User: What is the target?

Advisor: It is an HxlR-type helix-turn-helix domain-containing protein from Acidobacteriota. The structures and outcomes discussed here all come from computation, and none is measured.

User: Here is the target sequence: MTQAVNWNGQRVRALRPLDAADSALLEAVGRGEFVINGLRNRDLQRLLFETQPGSPQEAKRRSAQMSRQLRMLRAHGLLQKVPRTHRYHVTAAGRKAITAILTARQASVAQLTKVAA

And the starting design, a 93-residue minibinder: DDEDFEEFKKELRKILTEFAKGGVGAEKLKKKFKKLLRKVVKYESFVREILLDLFEFWLEKFKKVKNKKAAAKVALKIMVDLYKTFKEIFKEQ

A model of the two together, with the target as the first chain:
């Protein structure tokens, strides 16, 4: 995304839905296992990092990174925080948007493979 | 409303056709697409950002594609479908 947004008086970075890292974030957030109970920061860490953190400093760094990602998704209206909890729910608009983005990405890759062949 | 959708389709087709023929640089085409998005997607900047990202993705992939004309037609369909979906999601009001 080409522009950051302001949210709660703070500048929030733009989402880049087809960048590899942001695409992985959207795939993780959109998993069916989170539909009923939502998701937490640690759920994203489990899905997005293949290894355990090698130090307490790395664990804190990962937690802060995921908090920034969750805040970015909230700023774009894709998530909402459940008050007085550590859980987030994907909004109705967010679920449709994430599905559309991931479908377009998959269709683009599949069709480029056919045309390149 | 319907005017914006038709303008999006028409102008995007021109932009992708120009790219498929060659002779126009990717940065000029990206600038044209940014202008189009500001005109036909006024209701949500998030939608403009997503459509631009997908356009840039296709520009990069076109470098590796032998049949650029066929790729342009596929890109057009995918982007038009996405535009329509986002219009339903974000401009429903």

Where is the site?

Advisor: It covers the target's helical stretch from Ala93 to Val115, a loop around Pro17 and Leu18, and a patch by Met1, His76 and Leu78. The binder faces this largely nonpolar surface with helices 3 and 4.

User: What does E49A do to the starting design?

Advisor: Predicted affinity is about the same. Glu49, on binder helix 3, only grazes the target's first residues, and alanine merely brushes target Gln3 and Ala14, so there seems little to lose. The starting design remains the current lead.

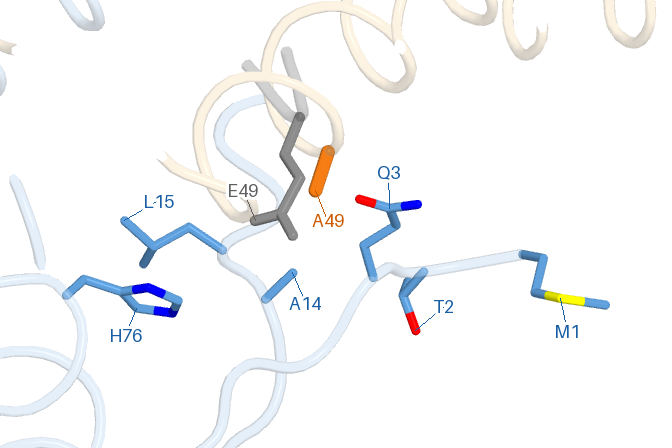
E49A near target Met1, Thr2, Gln3 and Ala14, with the old side chain gray, the new one orange and target residues blue. Here and below, any dashes link polar atoms that lie close in one sampled model; some don't hold up in repeat predictions, and the text doesn't count them.

User: And K61E+A71V+L82E?

Advisor: Predicted affinity falls. In the lead, binder Lys61 rests on target Leu112, while on helix 4 Ala71 skims target Val115 and Leu82 covers target Ala100 and Ala104. The mutant has no reliable placement. A charge facing those alanines could be costly, but the three changes cannot be separated.

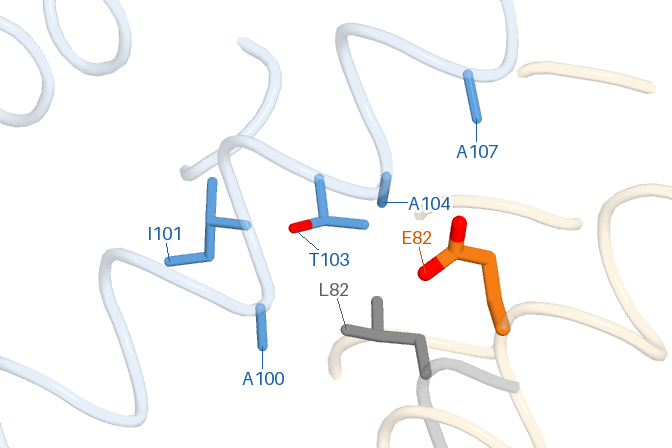
L82E beside target Ala100, Ile101 and Ala104.

User: What about W58H?

Advisor: It brings a large predicted loss. Trp58, on binder helix 3, hydrogen-bonds to target Ser108 and lies against Ser108 and Leu112. With histidine, the binding arrangement is uncertain. The smaller ring probably cannot supply both the polar partner and the broad nonpolar face.

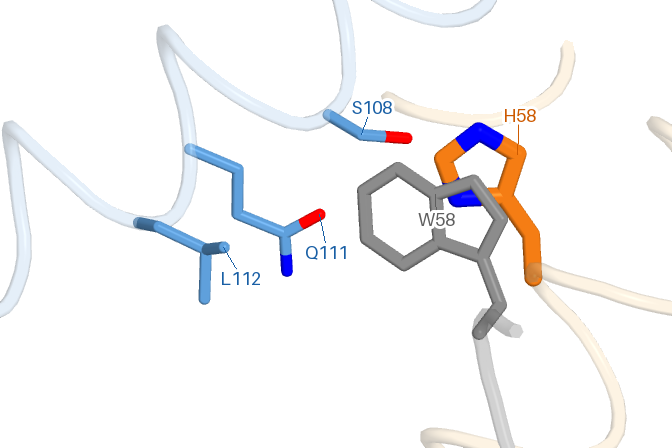
W58H with target Ser108, Gln111 and Leu112.

User: How does L54F fare?

Advisor: Predicted affinity rises sharply. Leu54, on binder helix 3, touches only target Leu18, whereas phenylalanine also reaches Ala104 and Arg105. The ring likely fills spare room between the target's loop and helix. This mutant becomes the current lead.

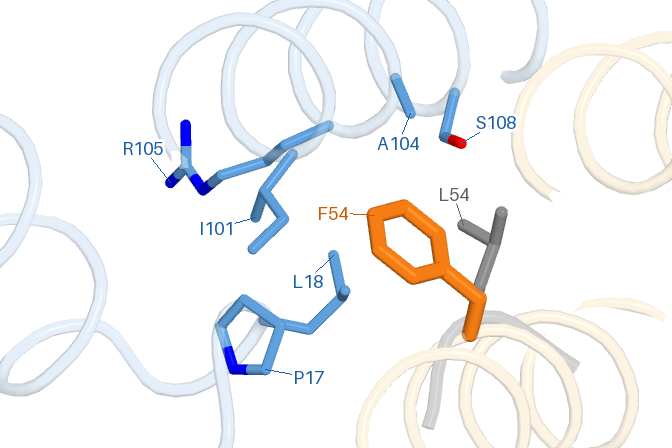
L54F among target Leu18, Ala104 and Arg105.

User: What does Q93R do on that background?

Advisor: The predicted effect is neutral. Gln93, at the binder's tip, hardly meets target Ala93, and arginine finds no lasting partner. The change is not kept.

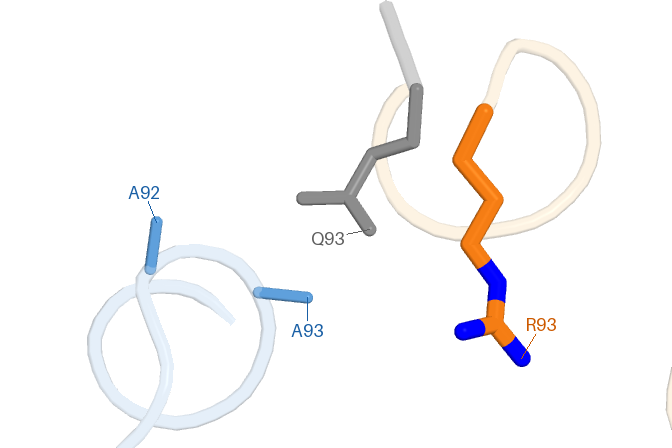
Q93R near target Ala92 and Ala93.

User: And F54Y?

Advisor: Predicted affinity is lower. Tyrosine keeps the phenylalanine's contacts, adds target Pro17, and hydrogen-bonds to the target backbone at Ile101 and Arg105. The extra contacts do not explain the loss, though burying a hydroxyl may cost more than those bonds return.

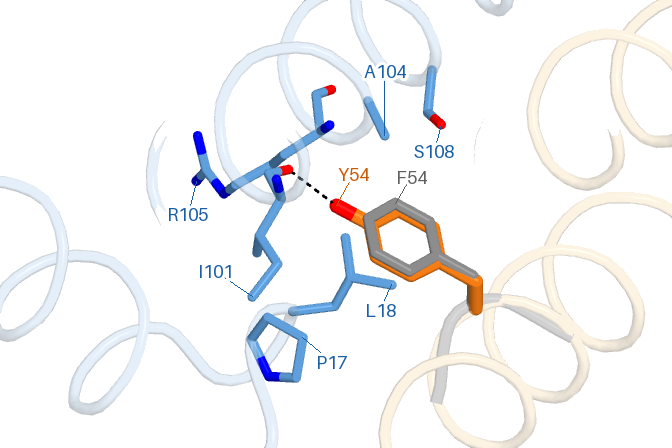
F54Y among target Pro17, Leu18, Ile101, Ala104 and Arg105.

User: What happens with F54Q?

Advisor: Predicted affinity decreases steeply. Glutamine trades the ring's packing for hydrogen bonds to target Ser108 and the Ala104 backbone. The binder shifts, and its Phe46 leaves target His76 and Leu78 for Met1, Thr2 and Ile101. Taken together, the variants suggest that this pocket suits a large, wholly nonpolar side chain, so Phe54 stays.

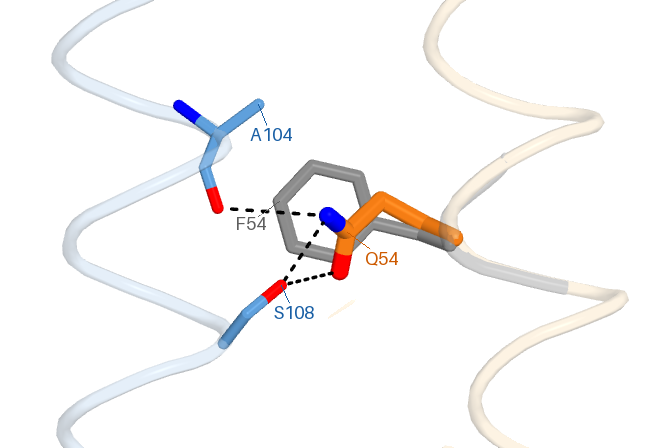
F54Q with target Ala104 and Ser108, the old binder overlaid on the new pose.

User: What about E92V?

Advisor: Predicted affinity hardly moves. Glu92, in the binder's tail, forms a salt bridge with target Lys96, while valine makes no steady contact. That peripheral charge pair apparently adds little. The current lead stands.

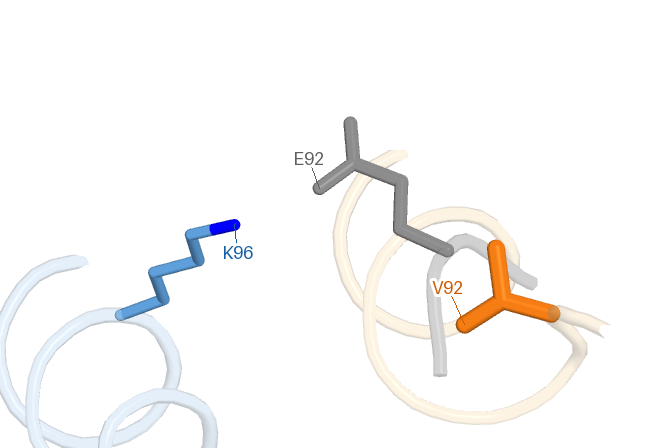
E92V near target Lys96.

User: And E56W?

Advisor: The predicted effect is strongly negative. Glu56, on binder helix 3, forms a salt bridge with target Arg16, and the tryptophan mutant cannot be positioned with confidence. The cause could be the added bulk or the missing charge.

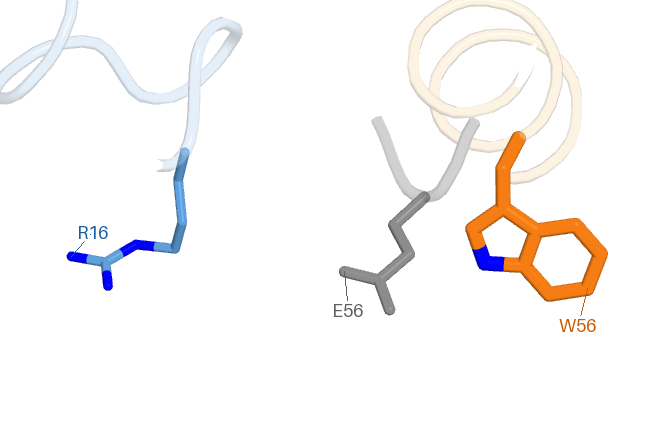
E56W beside target Arg16.

User: How does D53Q compare?

Advisor: There is a predicted gain. Asp53, on binder helix 3, lies along target Arg16, Pro17 and Leu18, pairing with the arginine and hydrogen-bonding to the Leu18 backbone. Glutamine bonds to the target's Leu15 backbone instead. Binder Phe46 picks up target Ile101, while binder Glu56 loses its bridge to Arg16, which therefore looks dispensable. The contacts give no clear reason for the gain, although a neutral amide may sit more easily against the loop. D53Q joins L54F in the current lead.

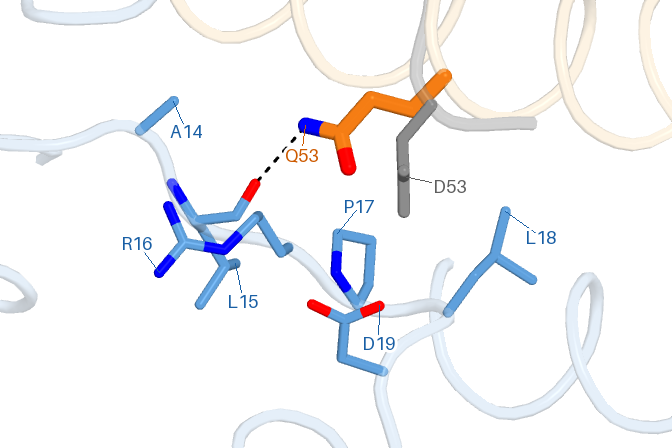
D53Q along target Leu15, Arg16, Pro17 and Leu18.

User: What does Q53R do?

Advisor: Predicted affinity falls a long way. Arginine gives up the bond to target Leu15 and leans on Leu18. The binder moves, taking its Phe46 off target Leu15, His76 and Leu78 and onto Met1, Pro17 and Ala97. A long, positive side chain may fit poorly beside target Arg16.

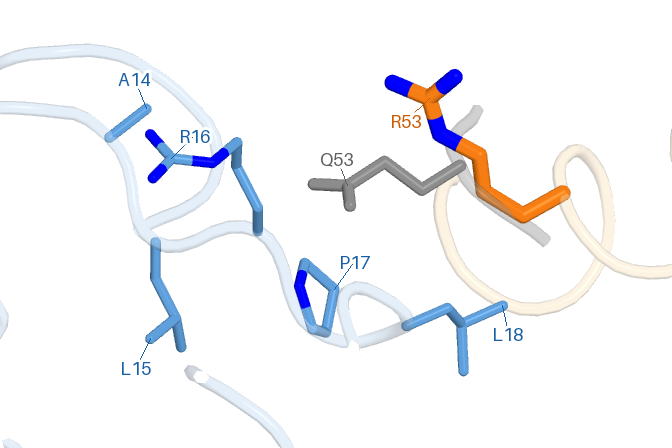
Q53R beside target Leu15, Arg16 and Leu18.

User: And L82F?

Advisor: Predicted affinity is much lower. Leu82, on binder helix 4, spans target Ala100 and Ala104, but phenylalanine retains only Ala104. Contacts rearrange elsewhere too, with binder Phe46 losing target Leu78 and binder Phe57 moving from target Ser108 to Leu112. The ring is probably too bulky where the helices lie close together.

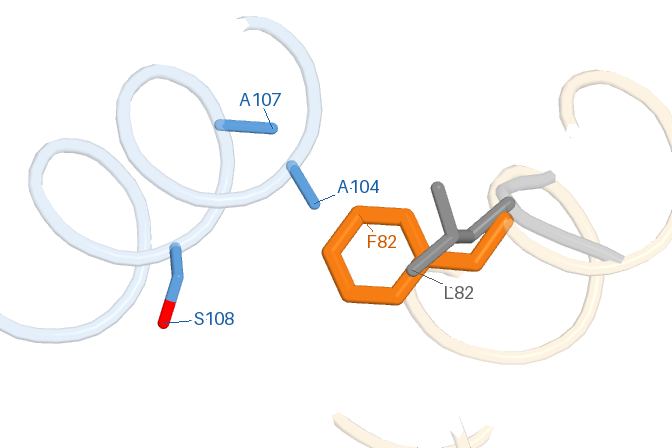
L82F near target Ala104, Ala107 and Ser108, with the old binder superimposed on the new pose.

User: What about I78A?

Advisor: The result is a large predicted loss. Ile78, on binder helix 4, nestles against target Ala104, Ala107 and Ser108, whereas alanine scarcely reaches Ser108. Binder Leu82 and Phe86 also lose target Ala100 and Ala97, respectively. Those small target residues seem to need a larger partner to fill the space above them.

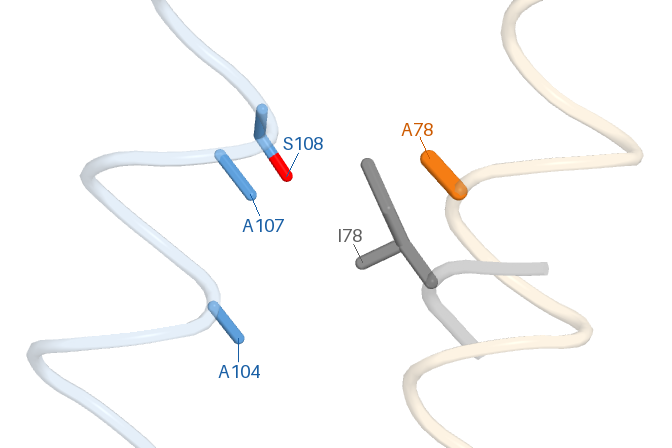
I78A facing target Ala104, Ala107 and Ser108.

User: How does F86L fare?

Advisor: Predicted affinity stays roughly level. Phe86, further along binder helix 4, contacts target Ala97 and Ile101. Leucine keeps only Ala97, and binder Phe57 gains target Leu112. An aromatic ring appears optional here, but the current lead retains Phe86.

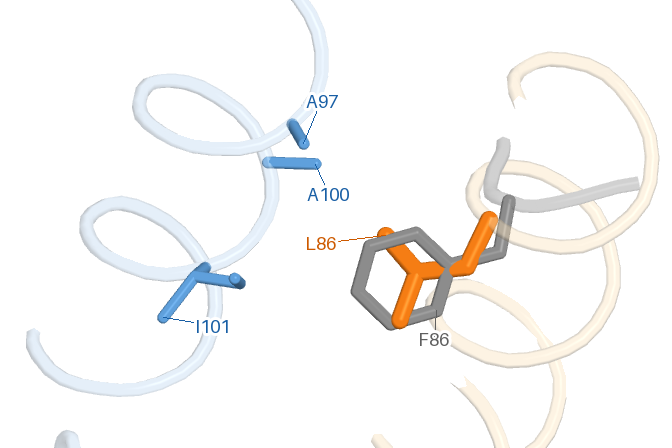
F86L with target Ala97, Ala100 and Ile101.

User: And I50R?

Advisor: Predicted affinity decreases greatly. Ile50, on binder helix 3, tucks against target Leu15, Pro17 and Ile101, and no dependable complex emerges with arginine. That nonpolar cluster is presumably a poor home for a long, charged side chain.

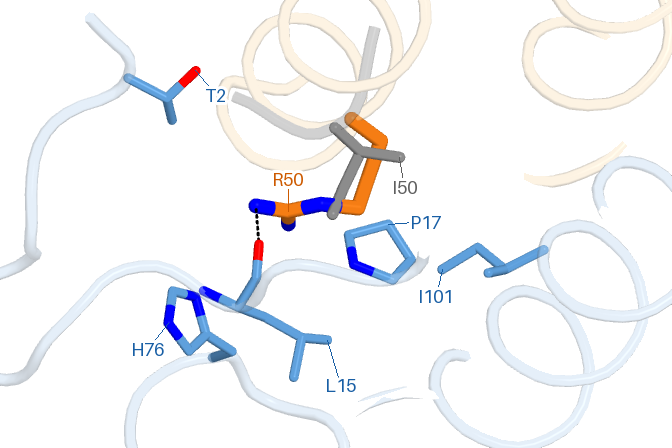
I50R among target Leu15, Pro17 and Ile101.

User: What happens with E49D+L52Y+F90Y?

Advisor: Predicted affinity increases. On binder helix 3, Asp49 settles against target Thr2, where glutamate only brushed Gln3 and Ala14, and position 52 has no stable target contact before or after. On helix 4, Tyr90 touches target Ala97 as phenylalanine did. Elsewhere, binder Trp58 regains its hydrogen bond to target Ser108, binder Phe57 gains target Leu112, and binder Ile50 loses target Leu15. No single change can be credited, and all three are carried forward.

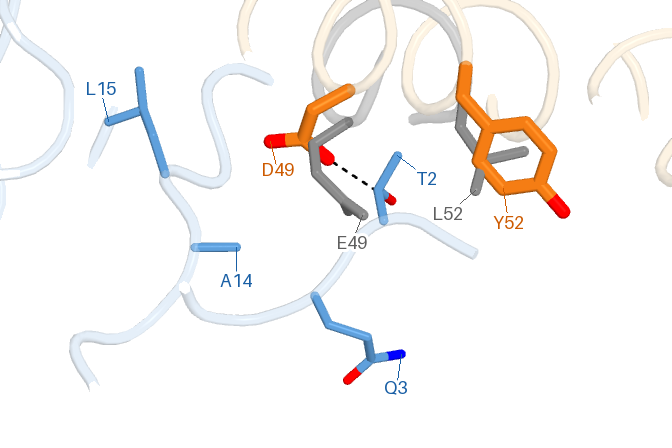
E49D and L52Y near target Thr2, Gln3, Ala14 and Leu15.

User: Which design is best overall?

Advisor: That last mutant, which is the starting design with E49D+L52Y+D53Q+L54F+F90Y. Its predicted affinity is far higher than at the start, and its interface is modelled with confidence.

Its sequence is: DDEDFEEFKKELRKILTEFAKGGVGAEKLKKKFKKLLRKVVKYESFVRDILYQFFEFWLEKFKKVKNKKAAAKVALKIMVDLYKTFKEIYKEQ

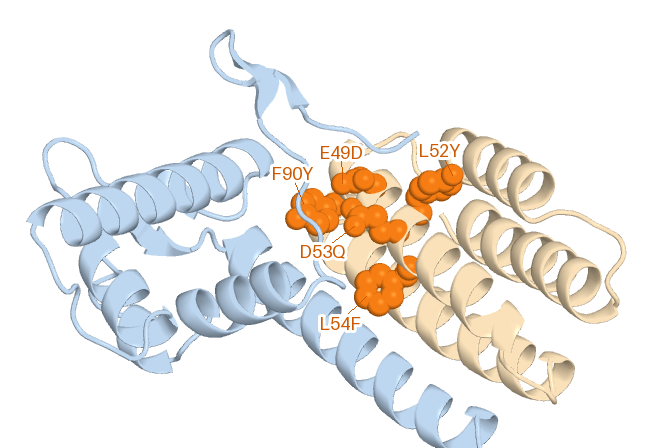
The final complex, with the target pale blue, the binder pale orange and side chains that differ from the start as orange spheres.

User: So what does this target want from a binder?

Advisor: The predictions favor closely fitted nonpolar side chains on two helices. On binder helix 3, that means Phe54 between target Leu18, Ala104 and Arg105, Ile50 against target Pro17 and Ile101, and Trp58 on target Ser108 and Leu112. Neutral Gln53 is preferred beside the target's loop. Binder Phe46 and Phe57 also contribute modelled contacts, though neither is varied.

On binder helix 4, medium-sized aliphatic residues, Ile78 and Leu82, suit the target's alanine-rich face, while position 86 accepts phenylalanine or leucine. The binder's tail at 92 and 93 appears tolerant.

The predictions disfavor arginine at binder positions 50 and 53, polar groups at 54, smaller replacements at 58 and 78, and bulky rings at 56 and 82. Extra hydrogen bonds or salt bridges are no guarantee of higher predicted affinity, and a snug nonpolar fit appears to matter more.